Researcher: The target is a putative gamma-glutamylcyclotransferase from Flavobacteriaceae: MSSIHYIFSYGTLIDDRVQKALFHRSLENTPDVLPGYRIAEKKMYGRYLVVERTGNPQDSVPGYALAVKEEELTIADTYEGESYERITVKLKSGINAWLYVETGSR

The starting antibody Fv is: VH: EVQLQQSGAELVKPGASVKLSCTASGFTITNVDIHWVKQRPEQGLEWIGRIIPKIRLIRYDPKFQGKATITADTSSNSAYLQVSSLTSEDTAVYYCARQMHHFNLMDYWGQGTSVTVSS VL: DIQMTQTTSSLSASLGDRVTISCRASQDINNFLNWYQQKPDGTVKLLIYYAKLLASGVPSRFSGSGSGTDYSLTISNLEQEDVATYFCQQVFSSLYTFGGGTKLEIK

Co-folded model of the target and the binder:
Amino acid sequence: MSSIHYIFSYGTLIDDRVQKALFHRSLENTPDVLPGYRIAEKKMYGRYLVVERTGNPQDSVPGYALAVKEEELTIADTYEGESYERITVKLKSGINAWLYVETGSR
Amino acid sequence: EVQLQQSGAELVKPGASVKLSCTASGFTITNVDIHWVKQRPEQGLEWIGRIIPKIRLIRYDPKFQGKATITADTSSNSAYLQVSSLTSEDTAVYYCARQMHHFNLMDYWGQGTSVTVSS
Amino acid sequence: DIQMTQTTSSLSASLGDRVTISCRASQDINNFLNWYQQKPDGTVKLLIYYAKLLASGVPSRFSGSGSGTDYSLTISNLEQEDVATYFCQQVFSSLYTFGGGTKLEIK
């Protein structure tokens, strides 16, 4: 029995061609919303965008829950890079999903 | 400081090819996608395609398949657009822009390169 | 592919005005809609992403709204620096597409 995990994404992991390049298959993408988070800009080591928790239920980030196998999580980690790490969040639908955040921001 | 520096203006003859460059500073291109966008005189923006160097993935709009070739060279931190078999329809400003993997958006744009195809 | 339509190609308004620029997608794009500003000198900047989120450094007089197929960019308290062409872009599919643009002038 293989474990199903969800990655919440709002970037290139949603793209079918990216999924095929990484996982050698298309994933099941389900639209969802991450409440209590916003997108912020960080300037350390160059400008880039991250998500950060605000605790405000009016803040939200739209995206997709991507259904992955447990062994595929390592592939996603490599693609997202060492500047990001995974944490568990609850989506608006009630699904528990992995979210990539800036390393060290837990 | 994040920058995308594009090569200078080109005046070229019909039937030739042109290769445009886009050099990144303040970040490495292996960690982003690079997009190319065309704008003909007094016209809107047309998405040509993108390259994701980290996974060697290139995607083109079907209108540009066979017309445009996108490449990247990580050793020079640069992306390139080659436009072949030039016609007057290829007279345009060509922009490069970056996309970070986590977000479907183009957050930094180069200054554009003007290409004029003239007989 | 997904077609993006901006029905107003040009718009003239006065300083201090509130203007709204519309964008329609040929299908539901789930708020995967960005807005860009192109200044007369050709400089392009991201303004709004995912329909409603303000990019860093963009004045709060800019706002985005809409969902599904219908989206809008609103500029309140119009300033001279807002003279530009405004483009919507869908990023829902892997083939990104732009609207035709709306040129804004101050009369």
């Amino acid at each position: 029995m293989s474990s199903i995990h969800y990655i919440f994404s709002y970037g290139t992991l949603i793209d079918d061609r990216v999924q095929k390049a990484l996982f050698h298959r298309s994933l099941e993408n389900t639209p969802d919303v991450l409440p209590g988070y916003r997108i912020a800009e960080k300037k350390m080591y160059g400008r880039y965008l991250v998500v950060e928790r605000t605790g405000n239920p009016q803040d939200s980030v739209p995206g997709y829950a991507l259904a992955v196998k447990e062994e595929e999580l390592t592939i996603a980690d490599t693609y997202e890079g060492e500047s990001y790490e995974r944490i568990t969040v609850k989506l608006k639908s009630g699904i528990n999903a992995w979210l990539y955040v800036e390393t060290g921001s837990r | 400081e994040v920058q995308l520096q594009q090569s200078g203006a080109e005046l070229v003859k019909p039937g030739a090819s042109v290769k445009l460059s886009c050099t990144a500073s303040g970040f490495t291109i292996t960690n982003v996608d690079i997009h190319w966008v065309k704008q003909r005189p007094e016209q809107g923006l047309e998405w040509i395609g993108r390259i994701i160097p980290k996974i060697r993935l290139i995607r083109y709009d079907p209108k540009f398949q066979g017309k445009a070739t996108i490449t990247a060279d990580t050793s020079s931190n640069s992306a390139y657009l080659q436009v072949s078999s030039l016609t007057s329809e290829d007279t345009a400003v060509y922009y490069c822009a970056r996309q970070m993997h986590h977000f479907n958006l183009m957050d930094y744009w180069g200054q554009g390169t003007s290409v004029t195809v003239s007989s | 592919d997904i077609q993006m339509t901006q029905t107003t190609s040009s718009l003239s308004a006065s300083l201090g005005d509130r203007v709204t620029i519309s964008c329609r997608a040929s299908q539901d794009i789930n708020n995967f809609l960005n807005w860009y500003q192109q200044k007369p000198d050709g400089t392009v900047k991201l303004l709004i992403y995912y329909a409603k989120l303000l990019a860093s450094g963009v004045p709060s007089r800019f706002s985005g709204s809409g969902s599904g197929t219908d989206y809008s960019l609103t500029i309140s308290n119009l300033e001279q620096e807002d003279v530009a062409t405004y483009f919507c872009q869908q990023v829902f599919s892997s083939l990104y597409t732009f609207g035709g643009g709306t040129k804004l002038e101050i009369k």

Where do they meet?

Modeller: H: and L: mark the binder's heavy and light chains, each numbered sequentially; unprefixed residues are the target's. CDR-H3 lies along the backbone of Tyr10 to Thr12, CDR-H2 faces helices bearing Val18 and Tyr79, and the light chain covers Ile39 and Tyr64. All structures and binding changes here are computed predictions, not measurements.

Researcher: H:Ile55 rests against Val18 and Tyr79, and H:Met100 against Tyr48. How do H:Ile55Trp and H:Met100Ile together affect affinity?

Modeller: Predicted affinity falls sharply, and the mutant has no reliable placement. Tryptophan may crowd the helices, but this pair cannot separate the swaps.

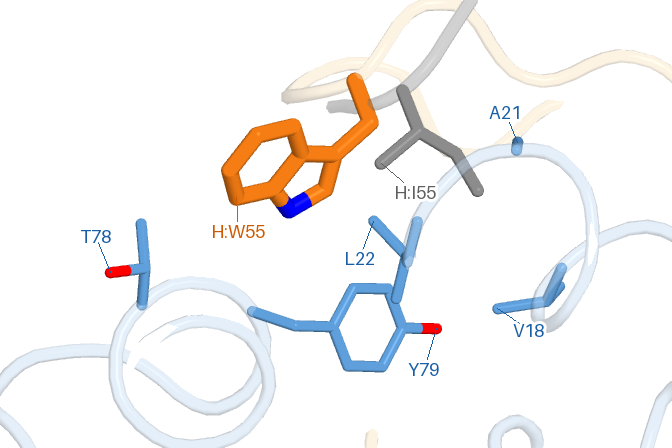
H:Ile55Trp near Val18, Leu22 and Tyr79, with the old side chain gray, the new orange and target residues blue. Each close-up shows one of several predicted models, with close polar atoms joined by dashes; the text goes by what most predictions agree on, which may be fewer bonds.

Researcher: H:Ile52 grazes Val18 and Tyr79. Is the target bound less tightly after H:Ile52Asn?

Modeller: Yes, far less tightly in the prediction. The binder sits differently, with the asparagine hydrogen-bonding to Ser83. Isoleucine's nonpolar shape may support CDR-H2 despite its slight target contact.

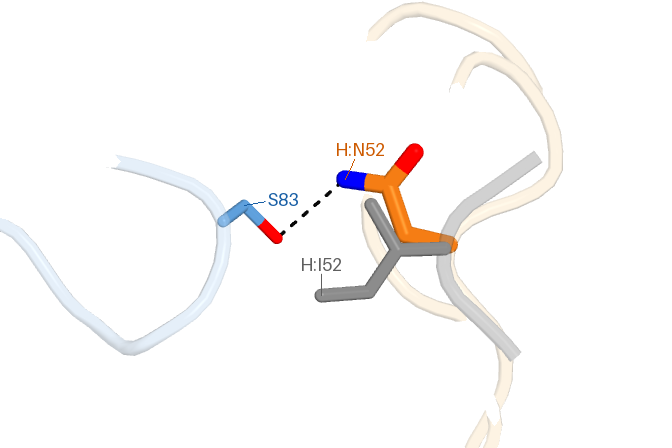
H:Ile52Asn near Ser83, with the old binder overlaid on the new pose.

Researcher: H:Arg98 hydrogen-bonds to Arg47's backbone, and L:Ser56 to Glu41. Do H:Arg98Tyr and L:Ser56Gln make a stronger or weaker binder?

Modeller: A much weaker one, as modelled. Neither replacement keeps a consistent target contact. Losing those hydrogen bonds probably matters, though each swap's share is unknown.

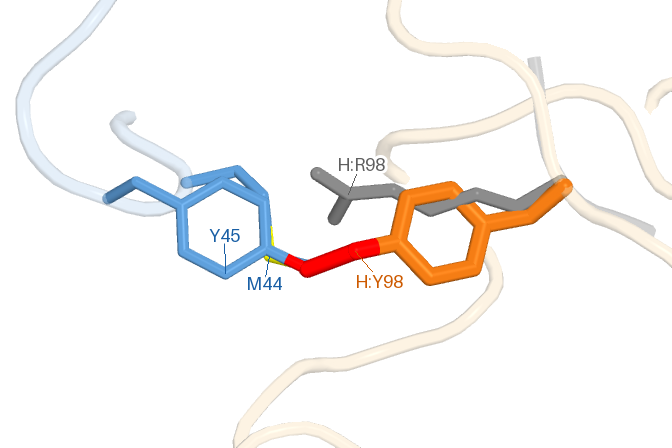
H:Arg98Tyr near Met44 and Tyr45, with the old binder overlaid on the new pose.

Researcher: L:Leu53 just brushes Ile39. Does L:Leu53Ile make the binder less effective?

Modeller: No, predicted binding is about equal. Isoleucine brushes Ile39 too, so this peripheral spot seems indifferent to branching. The starting design remains the current lead.

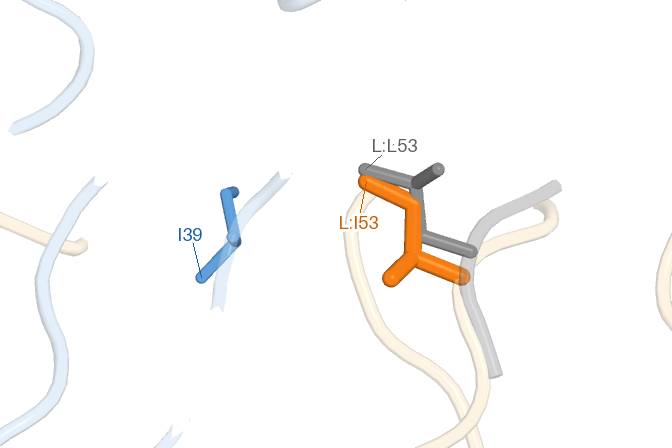
L:Leu53Ile beside Ile39.

Researcher: H:Asp33, in CDR-H1, makes faint contact with Thr12. What does H:Asp33Phe do to affinity?

Modeller: Computed affinity drops steeply. The ring presses against Thr12 and H:His101 gains a hydrogen bond to Glu80, but H:Asn104 loses its backbone bond to Tyr10, and L:Tyr50 stops packing there. The bulk may displace neighbouring loops.

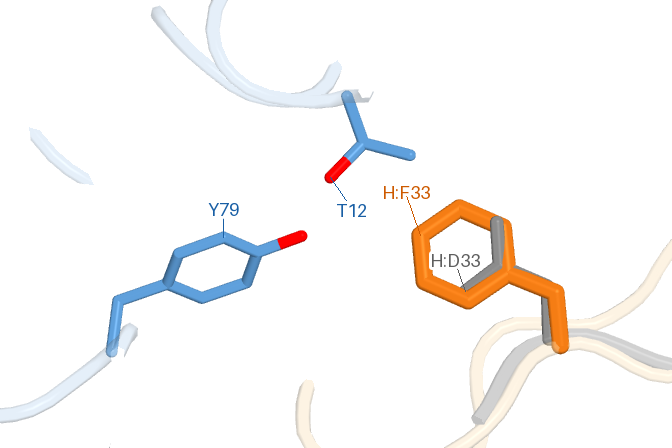
H:Asp33Phe near Thr12 and Tyr79.

Researcher: Would H:Asp33Glu, lengthening that same acid, loosen the hold?

Modeller: No, the predicted hold is about as tight. Glutamate hydrogen-bonds to Thr12, and H:His101 to Tyr79, but H:Asn104's bond to Tyr10 and some light-chain packing disappear. Gains and losses may cancel, and the swap is dropped.

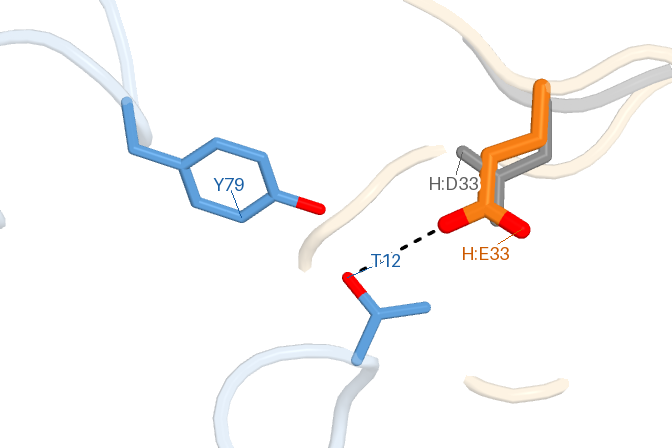
H:Asp33Glu near Thr12 and Tyr79.

Researcher: H:Phe103 nestles among Tyr10, Ile39, Leu49 and Val50, while H:Ile52 skims Val18 and Tyr79. Stronger or weaker with H:Ile52Phe and H:Phe103Leu?

Modeller: Far weaker by prediction, with no dependable binding arrangement. Leucine may underfill the hydrophobic pocket, or the added ring may distort CDR-H2; either could be responsible.

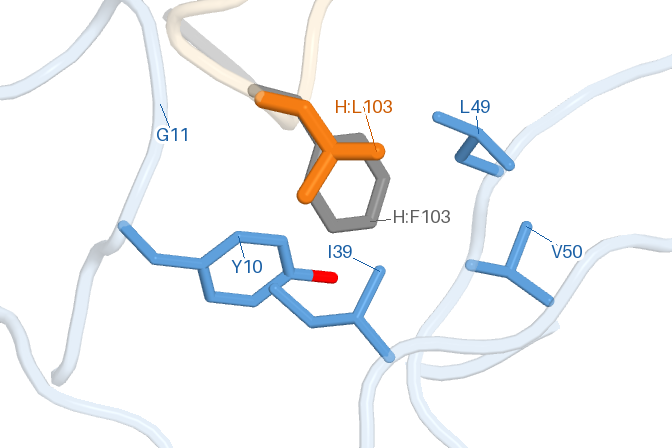
H:Phe103Leu among Tyr10, Ile39, Leu49 and Val50.

Researcher: Back to H:Asp33, at the edge of Thr12. Does H:Asp33Val make binding less effective?

Modeller: No, more effective in the model, and this mutant becomes the current lead. Valine still only grazes Thr12, but H:His101 now leans on Thr12 and Glu80 and H:Phe103 reaches Val51, while H:Ile55 leaves Val18. Set against the acids and phenylalanine, a small nonpolar residue may let CDR-H3 settle better.

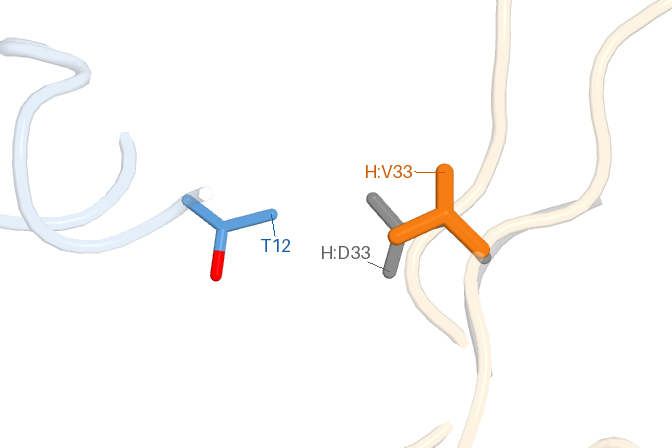
H:Asp33Val beside Thr12.

Researcher: H:His102 bonds backbone to backbone with Gly11, hydrogen-bonds to Glu80 and lies against Glu80 and Tyr84. How does H:His102Gln affect affinity?

Modeller: Predicted affinity increases, making this the current lead. Glutamine keeps those contacts and adds a hydrogen bond to Tyr84, probably because its flexible amide can both donate and accept. H:His101 gains a bond to Tyr79's backbone, though the packing that came with the valine is lost.

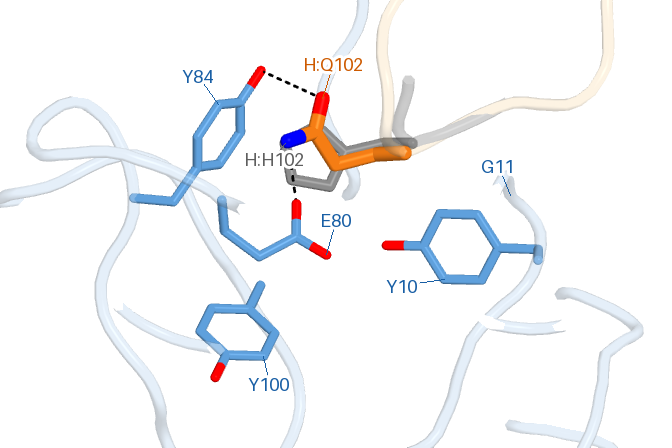
H:His102Gln near Gly11, Glu80 and Tyr84.

Researcher: H:Ile55 now rests on Tyr79, and H:Ile52 still skims Val18 and Tyr79. Is binding looser after H:Ile52Trp with H:Ile55Trp?

Modeller: Yes, it is predicted to be much looser. H:Trp55 meets Thr78 and Tyr79, but H:Trp52 hardly reaches Tyr79. H:Lys54 loses its grip on Tyr79, and H:Leu57 leaves Arg17. Together the rings probably overcrowd CDR-H2.

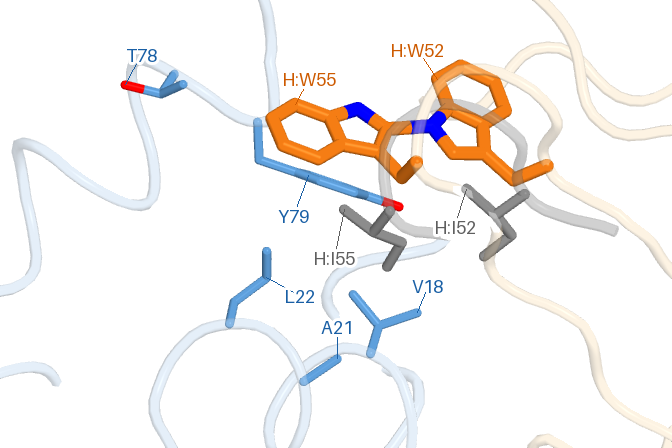
H:Ile52Trp and H:Ile55Trp near Val18, Thr78 and Tyr79.

Researcher: H:His101 hydrogen-bonds to Thr12 and Tyr79's backbone and lies against Tyr79, while L:Phe92 brushes Tyr64. Would H:His101Arg with L:Phe92Pro be stronger or weaker?

Modeller: Stronger, by prediction, so both enter the current lead. Arginine keeps histidine's contacts and also bonds to Glu80's backbone; proline has no lasting target contact. H:Asn104 gains a bond to Gly11, H:Ile55 reaches Leu22 and H:Phe103 regains Val51, while H:Lys54's bond to Tyr79 and H:Gln102's packing against Glu80 go. Arginine's long hydrogen-bond donor plausibly suits these backbone carbonyls, but neither swap is tested alone.

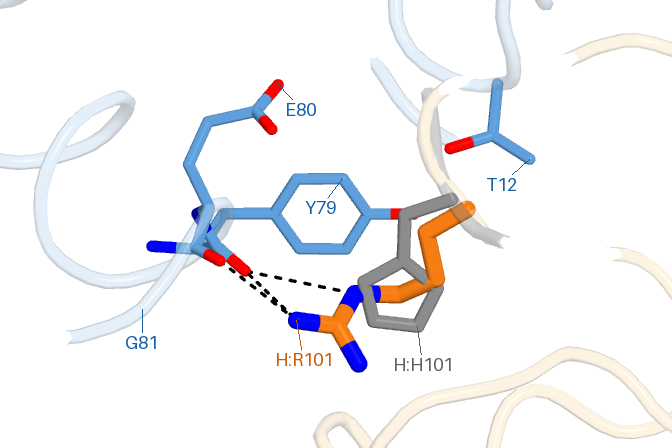
H:His101Arg near Thr12, Tyr79 and Glu80.

Researcher: H:Arg59 lies against Arg17, positive beside positive. Does H:Arg59Glu make the binder less effective?

Modeller: No, about equally effective as modelled. Glutamate forms a salt bridge with Arg17 but sits near the negative Asp15, perhaps trading one repulsion for another.

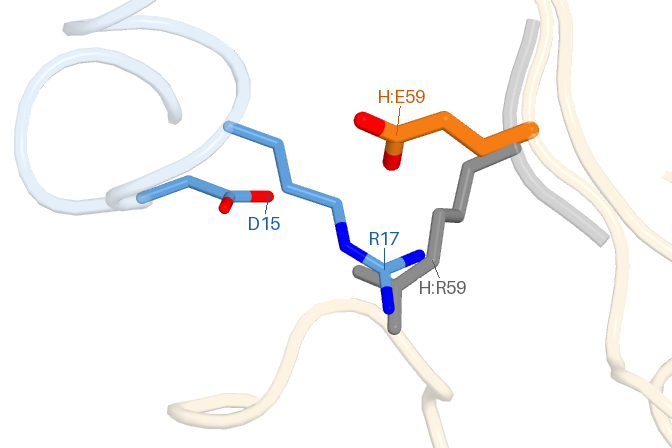
H:Arg59Glu near Asp15 and Arg17.

Researcher: And how does affinity respond to the neutral H:Arg59Gln beside Arg17?

Modeller: There is no discernible predicted effect. Glutamine stays against Arg17, and H:Asn104 adds a bond to Tyr10's backbone. With positive, negative and neutral residues alike, charge seems unimportant here. The current lead keeps arginine.

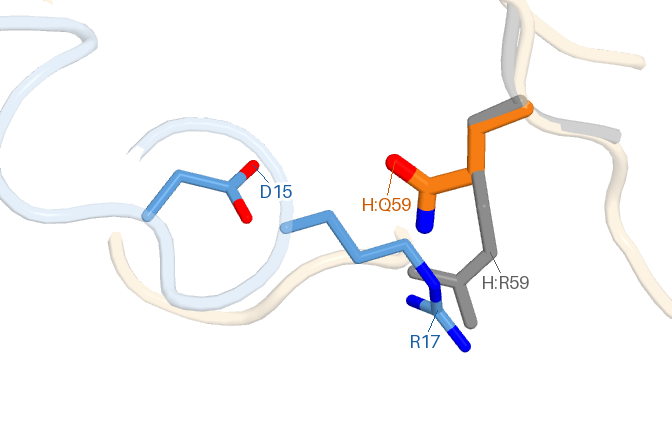
H:Arg59Gln near Asp15 and Arg17.

Researcher: H:Met100 now touches Tyr48 and Leu49. Is the target held less tightly after H:Met100Glu?

Modeller: No, about as tightly in the prediction. Glutamate keeps Tyr48 and hydrogen-bonds to Leu49's backbone, while H:Gln102 trades its Tyr84 bond for packing against Glu80. These shifts may balance, and methionine stays.

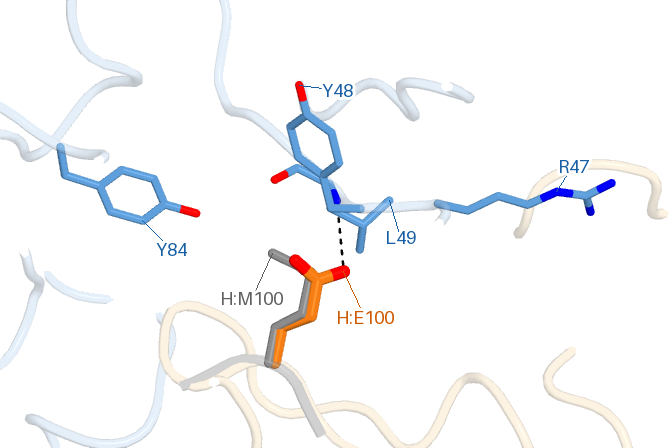
H:Met100Glu near Tyr48, Leu49 and Tyr84.

Researcher: With H:Met100Ile alone at that Tyr48 and Leu49 contact, is the binder stronger or weaker?

Modeller: Neither; predicted binding is comparable. Isoleucine keeps Tyr48 but loses Leu49, while H:Gly26 and H:Arg98 gain bonds to Gly46's backbone. This tolerance points to H:Ile55Trp as the likelier problem in the first mutant, although the background differs.

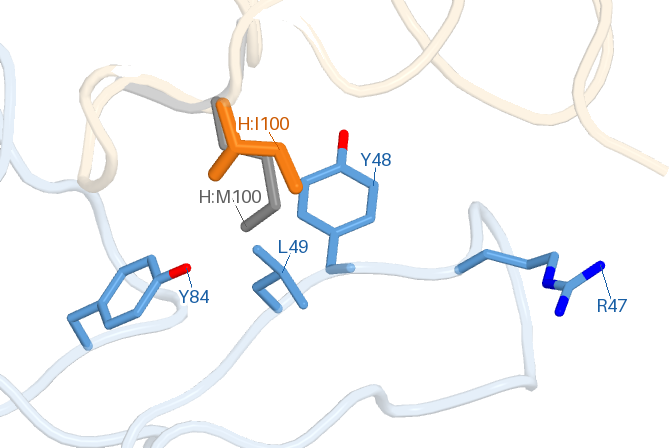
H:Met100Ile near Arg47, Tyr48 and Leu49.

Researcher: Which design comes out best overall?

Modeller: The one carrying H:Asp33Val, H:His101Arg, H:His102Gln and L:Phe92Pro. Its interface is confidently modelled, and its predicted binding is far better than the starting design's.

Its sequence is: VH: EVQLQQSGAELVKPGASVKLSCTASGFTITNVVIHWVKQRPEQGLEWIGRIIPKIRLIRYDPKFQGKATITADTSSNSAYLQVSSLTSEDTAVYYCARQMRQFNLMDYWGQGTSVTVSS VL: DIQMTQTTSSLSASLGDRVTISCRASQDINNFLNWYQQKPDGTVKLLIYYAKLLASGVPSRFSGSGSGTDYSLTISNLEQEDVATYFCQQVPSSLYTFGGGTKLEIK

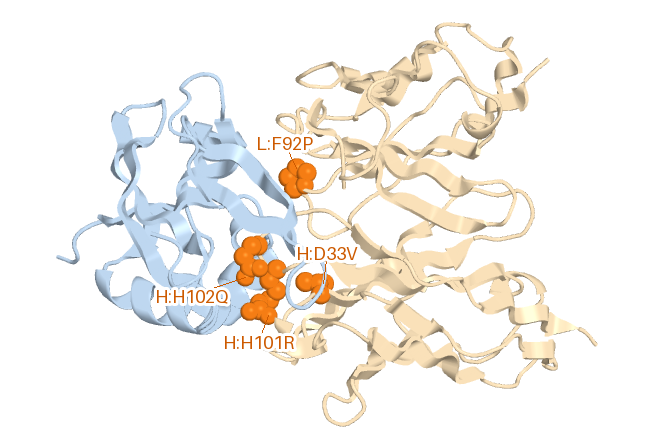
The final complex, with the target pale blue, the binder pale orange and changed side chains as orange spheres.

Researcher: What does this target want from a binder?

Modeller: The predictions favor a CDR-H3 that pairs with the backbone of Tyr10 to Thr12. It carries a long donor at H:101 for the Tyr79 and Glu80 carbonyls, an amide at H:102 for Glu80 and Tyr84, and phenylalanine at H:103 in the hydrophobic pocket, though only H:102 is tested alone. Nearby, H:33 does best small and nonpolar.

Around that core, the favored design keeps isoleucines at H:52 and H:55, the H:Arg50 salt bridge to Asp15, the hydrogen bonds from H:Arg98 and L:Ser56, and the rings of L:Phe32 and L:Tyr50 against Tyr10. H:59, H:100 and L:53 tolerate the swaps tried without predicted gain.

The predictions argue against phenylalanine at H:33, asparagine at H:52 and, from paired swaps only, large rings at H:52 or H:55. An added hydrogen bond or salt bridge does not by itself promise tighter predicted binding, especially when neighbouring contacts are lost.